Q: What surface does the nanobody cover on its target, a glutathione S-transferase from the Terrabacteria group?

A: An arginine-rich patch formed by a helix, the loop after it, and a nearby short helix and strand. The structures and outcomes here all come from a prediction model, with no binding measured.

Q: Here is the target, possibly a single domain of the protein: MNTDPIYHITTRSDWRKARSSMLYHPSSLESEGFIHCSALNQVCSSARRHFYGQTGLVLLEIDPTVSGMKVQWENTTGGEELFPHLYGPLPVRAVLRVYDFPPNPDGNFSLPAGLPARGD

And here is the starting nanobody: QVQLVESGGGLVQAGGSLRLSCAASESISNFVIMGWFRQAPGPEREFVATIDLEDGSTYYRNSVKGRFTISRDNAKNTVYLQMNNMKPEDTAVYYCAALKLISGPVEQYEYYWGQGTQVTVSS

Co-folded model of the target and the binder:
Amino acid sequence: MNTDPIYHITTRSDWRKARSSMLYHPSSLESEGFIHCSALNQVCSSARRHFYGQTGLVLLEIDPTVSGMKVQWENTTGGEELFPHLYGPLPVRAVLRVYDFPPNPDGNFSLPAGLPARGD
Amino acid sequence: QVQLVESGGGLVQAGGSLRLSCAASESISNFVIMGWFRQAPGPEREFVATIDLEDGSTYYRNSVKGRFTISRDNAKNTVYLQMNNMKPEDTAVYYCAALKLISGPVEQYEYYWGQGTQVTVSS
């Protein structure tokens, strides 16, 4: 079992709402059946692809070993790279850290301070 | 070190009322969220109600809106759940929960549970 943290990009406002009910339930759960997450080395490329230039974001660092978590490493887009998908809502107690995640001036992203510098 | 102690559970007839209390071992101003979850027979604790301790906003599960009220007493380090017009489906173990923000260059959270108090609603 891979116990390394997994990561999820969302808005500060959605995180504050999740905190209030102690459960994060994004729209992808309804529309796709899971929450999109990343390994650490997938964060910045996912951010570039899906959130280019977007402000008001946070990066959630998630413990995938919390009981009730259903994480599957899969590719649902036809490629070879596997991504962690969380089937079910994310309990707030599984979130280890919350980082501000602003874009760089050019609209791309870098990993927040305090994480290893190996992101892309 | 943080302890949350629930009280006020018990047996009540359908349509009746109970008031749960959750006493914290430290000032509740040290938490960002406190609230109540419940577990009926089954795998998951379900959200019931929370209060944001920074701005006083309250949040409720839809099935309890209008029947349950969460409130606080800072002087007693206690959060309350007033449960009115109770129904058999409210039968569960009720758990107090608290979320503490540990300040630093990165936000970190500590999450605390109480031991639970049984609530049984007879028909």
């Amino acid at each position: 079992m891979n116990t390394d943290p997994i990561y999820h990009i969302t808005t500060r406002s959605d995180w504050r709402k999740a905190r209030s009910s102690m459960l994060y339930h994004p729209s992808s759960l309804e529309s796709e059946g899971f929450i999109h997450c990343s390994a650490l080395n997938q964060v910045c490329s996912s951010a570039r692809r899906h959130f280019y230039g977007q402000t008001g974001l946070v990066l959630l660092e998630i413990d995938p070993t919390v009981s009730g978590m259903k994480v599957q490493w899969e590719n649902t887009t036809g490629g070879e790279e596997l991504f962690p998908h969380l089937y079910g809502p994310l309990p707030v107690r599984a979130v280890l850290r919350v980082y501000d995640f602003p874009p760089n001036p050019d609209g791309n992203f870098s990993l927040p301070a305090g994480l290893p510098a190996r992101g892309d | 070190q943080v302890q949350l102690v629930e009280s006020g559970g018990g047996l009540v007839q359908a349509g009746g009322s109970l008031r749960l209390s959750c006493a914290a071992s430290e000032s509740i101003s040290n938490f960002v969220i406190m609230g109540w979850f419940r577990q009926a027979p089954g795998p998951e604790r379900e959200f019931v109600a929370t209060i944001d301790l920074e701005d006083g906003s309250t949040y409720y599960r839809n099935s309890v809106k209008g029947r349950f009220t969460i409130s606080r007493d800072n002087a007693k380090n206690t959060v309350y759940l007033q449960m009115n017009n109770m129904k058999p489906e409210d039968t569960a173990v009720y758990y107090c929960a608290a979320l503490k923000l540990i300040s630093g260059p990165v936000e970190q959270y500590e999450y605390y549970w109480g031991q639970g108090t049984q609530v049984t609603v007879s028909s």

Numbering each chain sequentially, without an antibody scheme, how do they meet?

A: The binder's CDR1, CDR2 and some framework residues gather around target Arg19 through Met22. CDR3 also reaches target Arg12, Trp15, Arg93 and the strand from Arg97 to Tyr99. Every mutation is in the binder, and each design is built on and compared with the current lead, initially this sequence.

Q: What happens with Glu54Met, Ala97Lys and Glu107Pro? The glutamates form salt bridges with target Arg19 and Arg12, respectively, and Ala97 touches target Met22. Glu107 also pairs backbones with target Val98.

A: Predicted affinity is much lower, with no reliable placement of the binder. Trading acids for a lysine probably suits this positive surface poorly, and proline lacks a backbone NH for strand pairing.

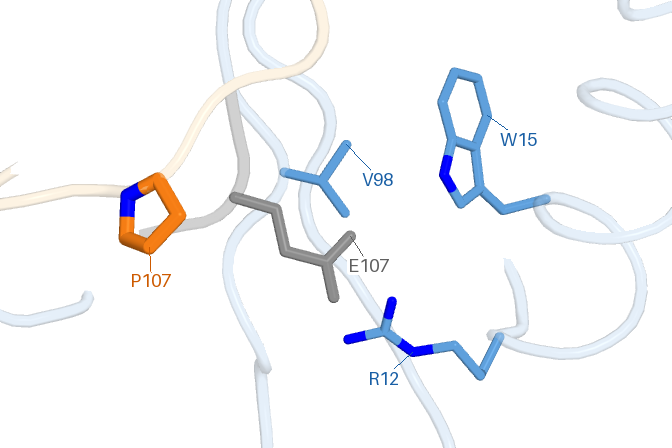
Glu107Pro overlaid on the earlier pose near target Arg12, Trp15 and Val98, with the old side chain gray, the new orange and target residues blue. In every panel, a dashed line is a polar contact in that particular model; a bond that most other predictions lack is treated as absent in the text.

Q: And Thr50Trp, Asp52Gly and Leu99Pro? Thr50 hydrogen-bonds to target Ser20's backbone, while Asp52 grazes target Arg19 and Leu99 rests against it.

A: This gives far lower predicted affinity and no dependable pose. Tryptophan may crowd the helix end, and proline may distort CDR3.

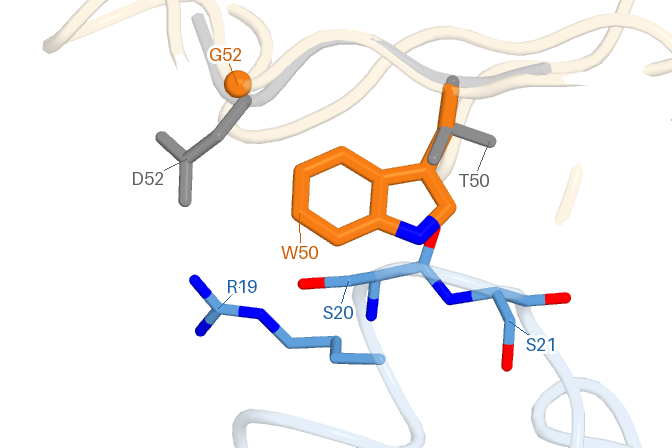
Thr50Trp and Asp52Gly overlaid on the earlier pose, beside target Arg19, Ser20 and Ser21.

Q: What about Val106Phe with Tyr109Lys? Val106 lies against target Arg97 and Tyr99; Tyr109 contacts target Trp15 and hydrogen-bonds to Arg19.

A: Predicted affinity is sharply lower, and the docking is uncertain. Lysine removes an aromatic face and puts positive charge beside an arginine, a plausible cause, though Phe106 may contribute.

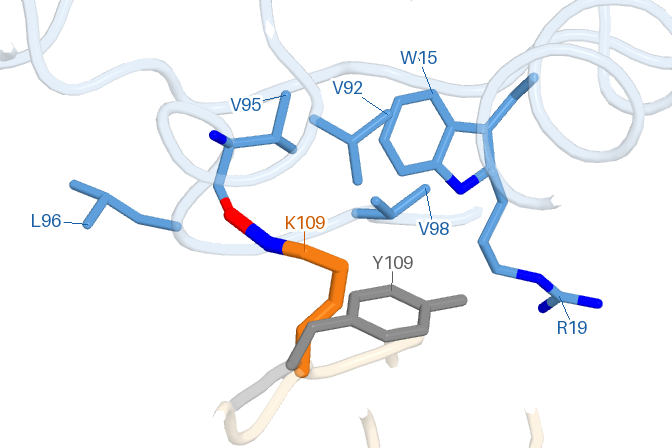
Tyr109Lys among target residues including Trp15, Arg19 and Val98.

Q: How do Phe31Leu and Ile33Val fare? Phe31 has no consistent target contact, and Ile33 touches target Arg19 and Met22.

A: Predicted affinity is higher, making this the current lead. Leu31 still makes no lasting contact, while Val33 meets target Ser20 and Met22. Binder Asp52 gains a hydrogen bond to target Ser20, Thr50 shifts its packing toward target Met22, and Phe47 leaves target Ser21. The smaller valine may let the surfaces settle together, but neither mutation is isolated.

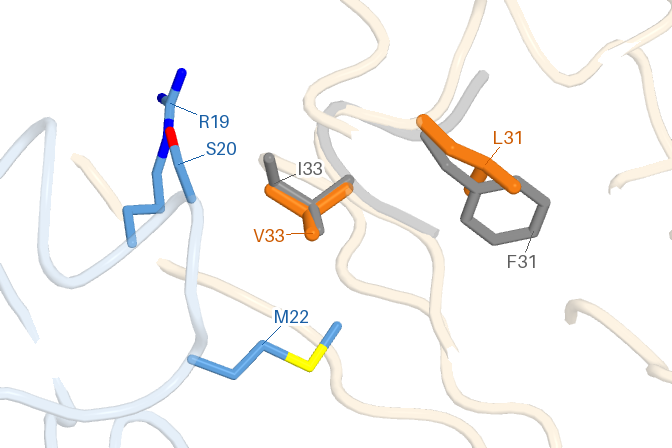
Ile33Val and Phe31Leu, shown with target Arg19, Ser20 and Met22.

Q: What of Glu54Leu, Ala98Pro and Leu99Val? Glu54 pairs with target Arg19, Ala98 brushes target Met22, and Leu99 contacts target Arg19 and Val92.

A: No convincing complex emerges, and predicted affinity is much lower. Leucine cannot keep the salt bridge, and the other changes may disturb the base of CDR3.

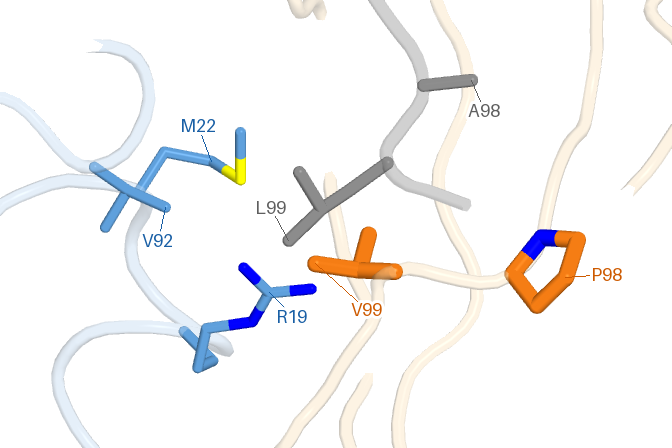
Leu99Val and Ala98Pro near target Arg19, Met22 and Val92.

Q: How about Val32Asn and Gln108Glu? Val32 leans on target Arg19, and Gln108 on target Arg97.

A: Predicted affinity is lower. Glu108 gains a salt bridge to target Arg97, but Asn32 only skims target Arg19. Binder Tyr109 switches its hydrogen bond from target Arg19 to Trp15, Tyr111 bonds to target Val92's backbone, and Ala97 and Leu99 lose packing. That rearrangement may outweigh the new charge pair.

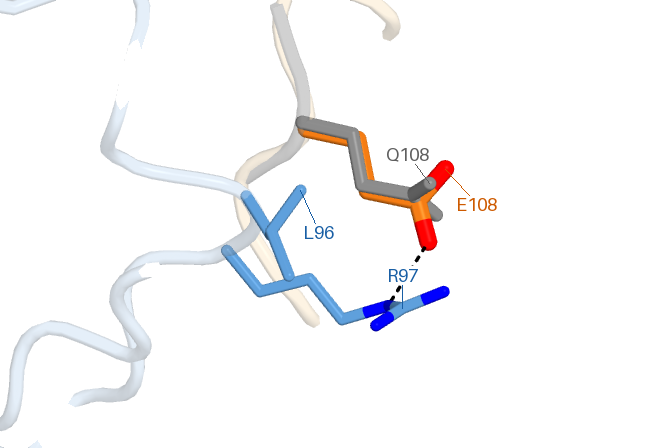
Gln108Glu beside target Leu96 and Arg97.

Q: And Leu31Phe, Val33Leu and Leu99Glu? Leu31 has no regular partner, Val33 touches target Ser20 and Met22, and Leu99 meets target Arg19 and Val92.

A: The design has far lower predicted affinity and no trustworthy pose. Leucine may fit poorly at 33, and even near an arginine, position 99 may need nonpolar packing more than charge.

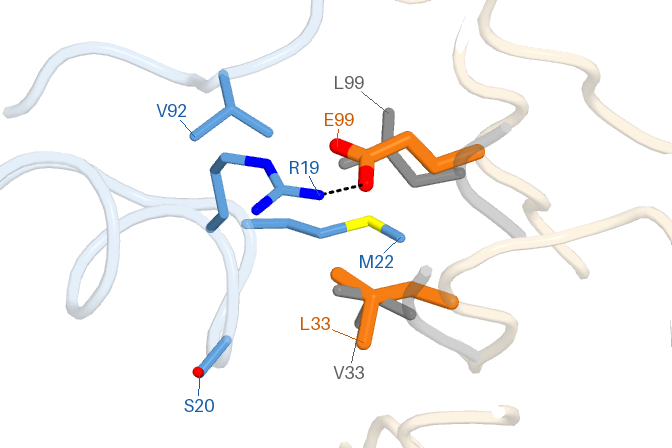
Val33Leu and Leu99Glu with target Arg19, Ser20, Met22 and Val92.

Q: What follows from Val32Tyr, Thr50Asp and Ala97Ser? Val32 contacts target Arg19, Thr50 bonds to target Ser20's backbone, and both Thr50 and Ala97 touch target Met22.

A: Predicted affinity is again much lower, with the binding position unresolved. Aspartate and serine make the methionine's surroundings more polar, which probably suits it badly; the tyrosine's share is unknown.

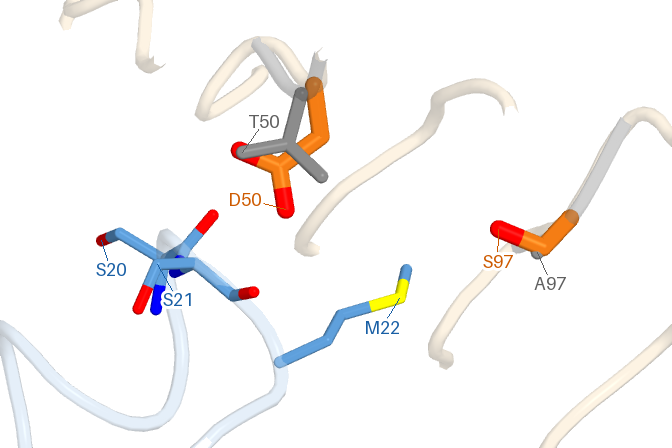
Thr50Asp and Ala97Ser overlaid on the earlier pose, near target Ser20, Ser21 and Met22.

Q: What about Val33Leu with Glu107Val? Val33 sits against target Ser20 and Met22, while Glu107 engages target Arg12 and Val98.

A: Predicted affinity is far lower, without a credible pose. Valine could keep the backbone pairing but not the salt bridge, although Leu33 is also suspect.

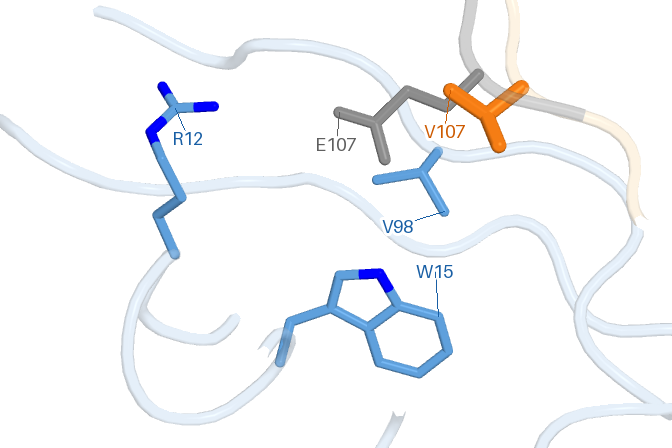
Glu107Val near target Arg12, Trp15 and Val98.

Q: And Thr50Val with Ala98Pro? Thr50 bonds to target Ser20 and touches Met22, which binder Ala98 just reaches.

A: The binder finds no clear placement, and predicted affinity is much lower. Valine has threonine's shape without its hydroxyl, so the hydrogen bond may matter, but proline could equally disrupt the strand entering CDR3.

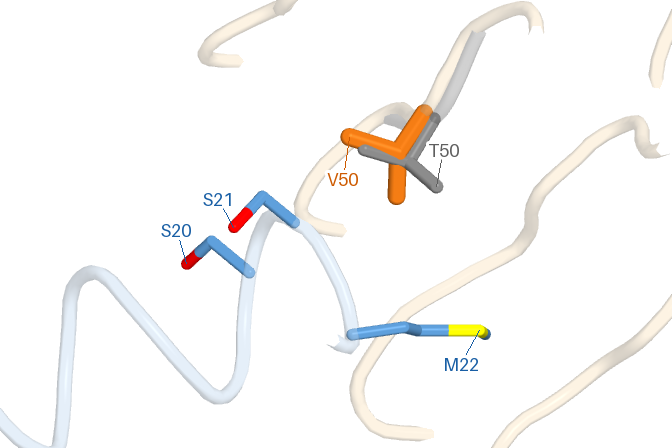
Thr50Val overlaid on the earlier pose, beside target Ser20, Ser21 and Met22.

Q: How do Thr50Ser, Tyr59Gln and Tyr109Trp do? Thr50 contacts target Ser20 and Met22, Tyr59 covers target Ser20 and Ser21, and Tyr109 engages target Trp15 and Arg19.

A: Predicted affinity is markedly lower, and the pose is unreliable. Serine and glutamine offer less packing surface, while tryptophan is bulkier than tyrosine and lacks its hydroxyl. Any of these could be responsible.

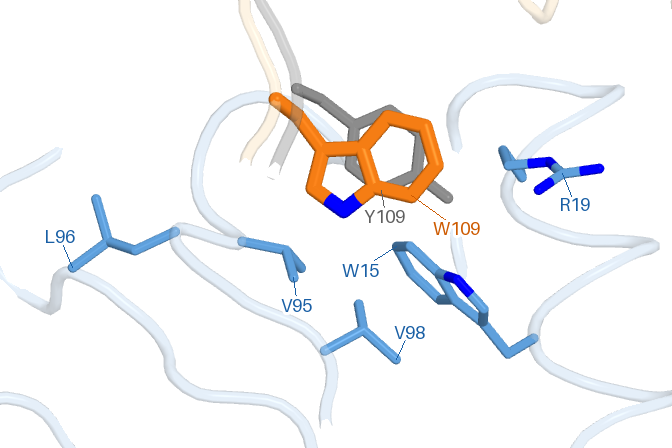
Tyr109Trp among target residues including Trp15, Arg19 and Val98.

Q: What of Thr50Leu, Glu54Gln and Ala98Val? Thr50 bonds to target Ser20, Glu54 pairs with target Arg19, and Ala98 lightly touches target Met22.

A: Predicted affinity comes out lower. Leu50 contacts target Ser21 and Met22 without the hydrogen bond, Gln54 scarcely reaches target Arg19, and Val98 makes no stable contact. Binder Leu99 replaces Ala97 against target Met22. The added packing apparently cannot repay the lost polar interactions.

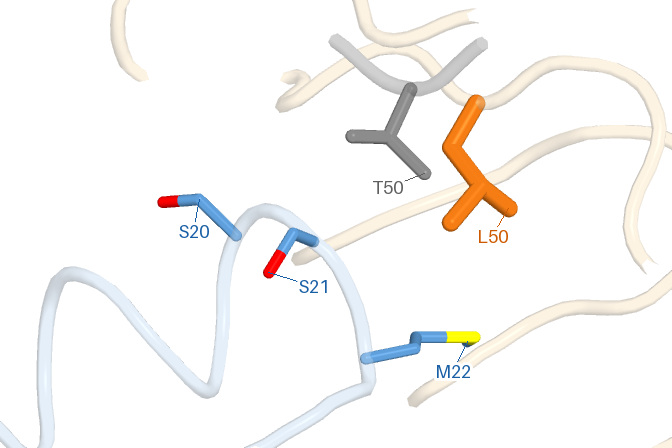
Thr50Leu beside target Ser20, Ser21 and Met22.

Q: What about Val32Asn, Gln108Glu and Tyr111Phe? Val32 touches target Arg19, Gln108 target Arg97, and Tyr111 target Met22 and Arg93.

A: Predicted affinity is higher, and this becomes the current lead. Asn32 and Phe111 keep those contacts, Glu108 forms a salt bridge with target Arg97, and Glu107 adds a hydrogen bond to target Trp15. Only Tyr111Phe separates this from the earlier Val32Asn and Gln108Glu design, so it makes the difference in this background. Removing the hydroxyl prevents the bond to target Val92, which may have favored a poorer arrangement.

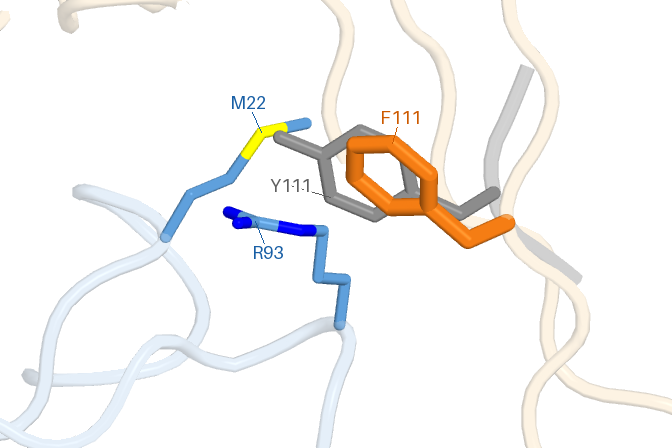
Tyr111Phe against target Met22 and Arg93.

Q: And Val33Asn with Glu107Phe? Val33 contacts target Arg19, Ser20 and Met22; Glu107 bonds to target Arg12, Trp15 and Val98.

A: This pair has far lower predicted affinity and no settled pose. Asparagine probably suits the methionine poorly, and phenylalanine cannot reproduce glutamate's side-chain bonds.

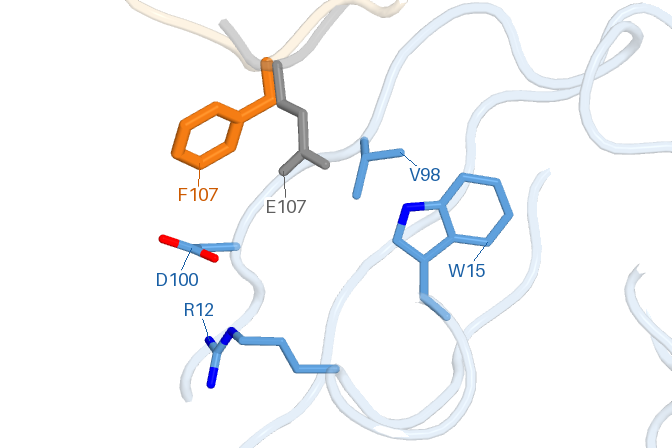
Glu107Phe near target Arg12, Trp15, Val98 and Asp100.

Q: What happens with Tyr59Phe, Glu107Trp and Phe111Asp? Tyr59 covers target Ser20 and Ser21, Glu107 links target Arg12, Trp15 and Val98, and Phe111 meets target Met22 and Arg93.

A: Predicted affinity is much lower. Asp111 gains a salt bridge to target Arg93, but Trp107 loses glutamate's bonds and merely grazes target Leu96 and Arg97. Phe59 keeps only target Ser20, binder Val33 and Thr50 leave target Met22, and Asp52 loses its hydrogen bond. The new charge pair seems unable to offset these losses.

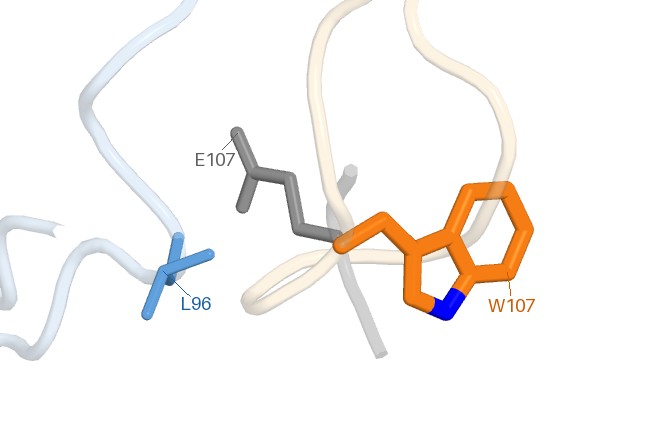
Glu107Trp near target Leu96, with the previous binder overlaid on the new pose.

Q: How about Val33Ile, Leu99Tyr and Glu107Arg? Val33 touches target Arg19, Ser20 and Met22, Leu99 target Arg19 and Val92, and Glu107 pairs with target Arg12.

A: Predicted affinity is far lower, with the docking in doubt. Arginine facing arginine likely turns attraction into repulsion, and tyrosine may add crowding. Isoleucine is less suspect, since the starting binder accommodates it.

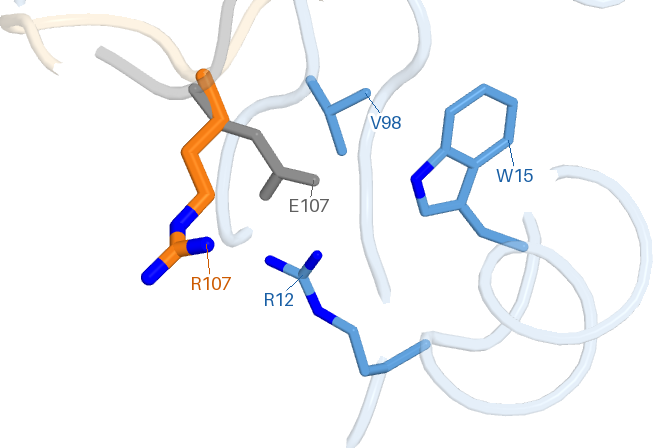
Glu107Arg overlaid on the earlier pose, near target Arg12, Trp15 and Val98.

Q: And Asn32Val, Val33Leu and Met34Ala? Asn32 rests on target Arg19, Val33 spans target Arg19, Ser20 and Met22, and Met34 brushes target Met22.

A: The result is much lower predicted affinity. Val32 keeps its contact, Leu33 retains only target Met22, and Ala34 has no steady partner. Binder Asp52 gains a salt bridge to target Arg19, but it, Thr50 and Leu99 all lose packing. Leucine's shape may unseat the interface, or losing methionine may loosen the nanobody's core.

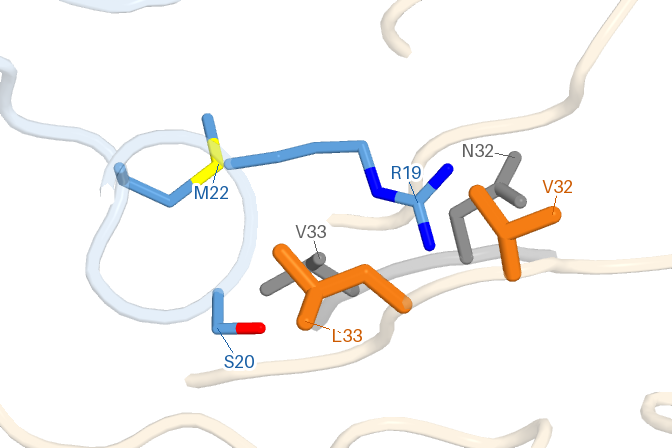
Val33Leu and Asn32Val beside target Arg19, Ser20 and Met22.

Q: What about Asn32Val, Asp55Glu and Gly104Thr? Asn32 touches target Arg19, Asp55 forms a salt bridge with target Arg16, and Gly104 has no persistent contact.

A: Predicted affinity is higher, so this takes over as the current lead. Val32 and Glu55 keep the same partners, and Thr104 gains none, so the contacts do not explain the gain. Glutamate's longer reach or a stiffer CDR3 might help.

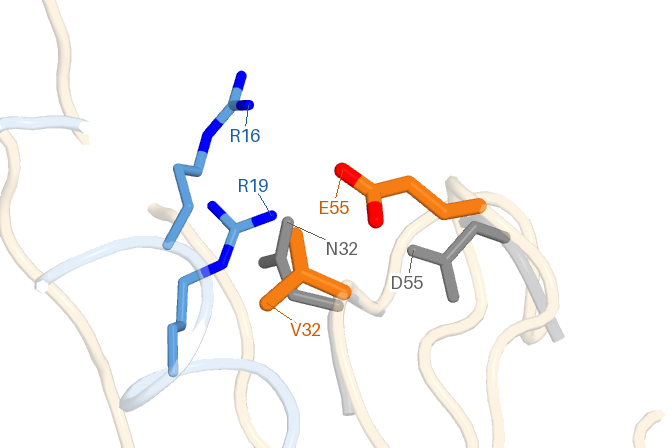
Asp55Glu and Asn32Val with target Arg16 and Arg19.

Q: Which design is best overall?

A: That one, with a confidently modelled interface and far higher predicted affinity than the start. It carries Phe31Leu, Ile33Val, Asp55Glu, Gly104Thr, Gln108Glu and Tyr111Phe, with valine restored at 32.

Its sequence is: QVQLVESGGGLVQAGGSLRLSCAASESISNLVVMGWFRQAPGPEREFVATIDLEEGSTYYRNSVKGRFTISRDNAKNTVYLQMNNMKPEDTAVYYCAALKLISTPVEEYEFYWGQGTQVTVSS

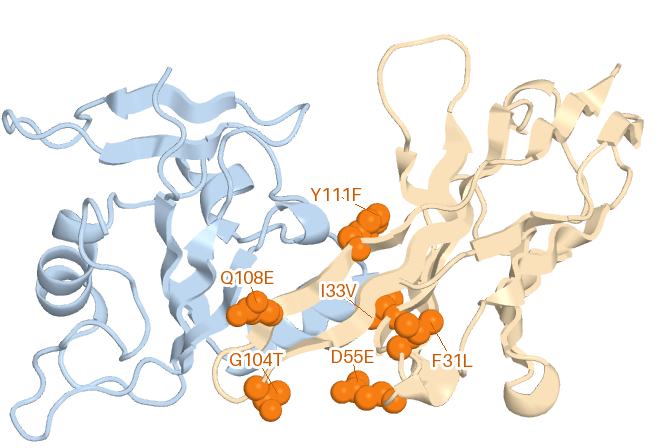
The final complex, with the target pale blue, the binder pale orange and side chains differing from the start as orange spheres.

Q: What does this target want from a binder?

A: The predictions favor acids facing its arginines: binder Glu54 to target Arg19, Glu55 to Arg16, Glu108 to Arg97, and Glu107 to Arg12. Glu107 also bonds to target Trp15 and pairs with the backbone of target Val98.

They also favor close, mostly nonpolar packing: binder Val33, Phe37, Ala97 and Phe111 around target Met22, binder Val32 and Leu99 against target Arg19, and binder Val106 on the target strand. Binder Thr50 and Asp52 hydrogen-bond to target Ser20 with Tyr59 alongside, while binder Tyr109 supplies a ring and hydroxyl at target Trp15 and Arg19.

They argue against added positive charge, prolines in CDR3, leucine at binder position 33, and replacing binder Thr50, Glu54, Leu99, Glu107 or Tyr109, although these changes always come with other mutations. A new salt bridge is no guarantee of higher predicted affinity when the surrounding packing slips.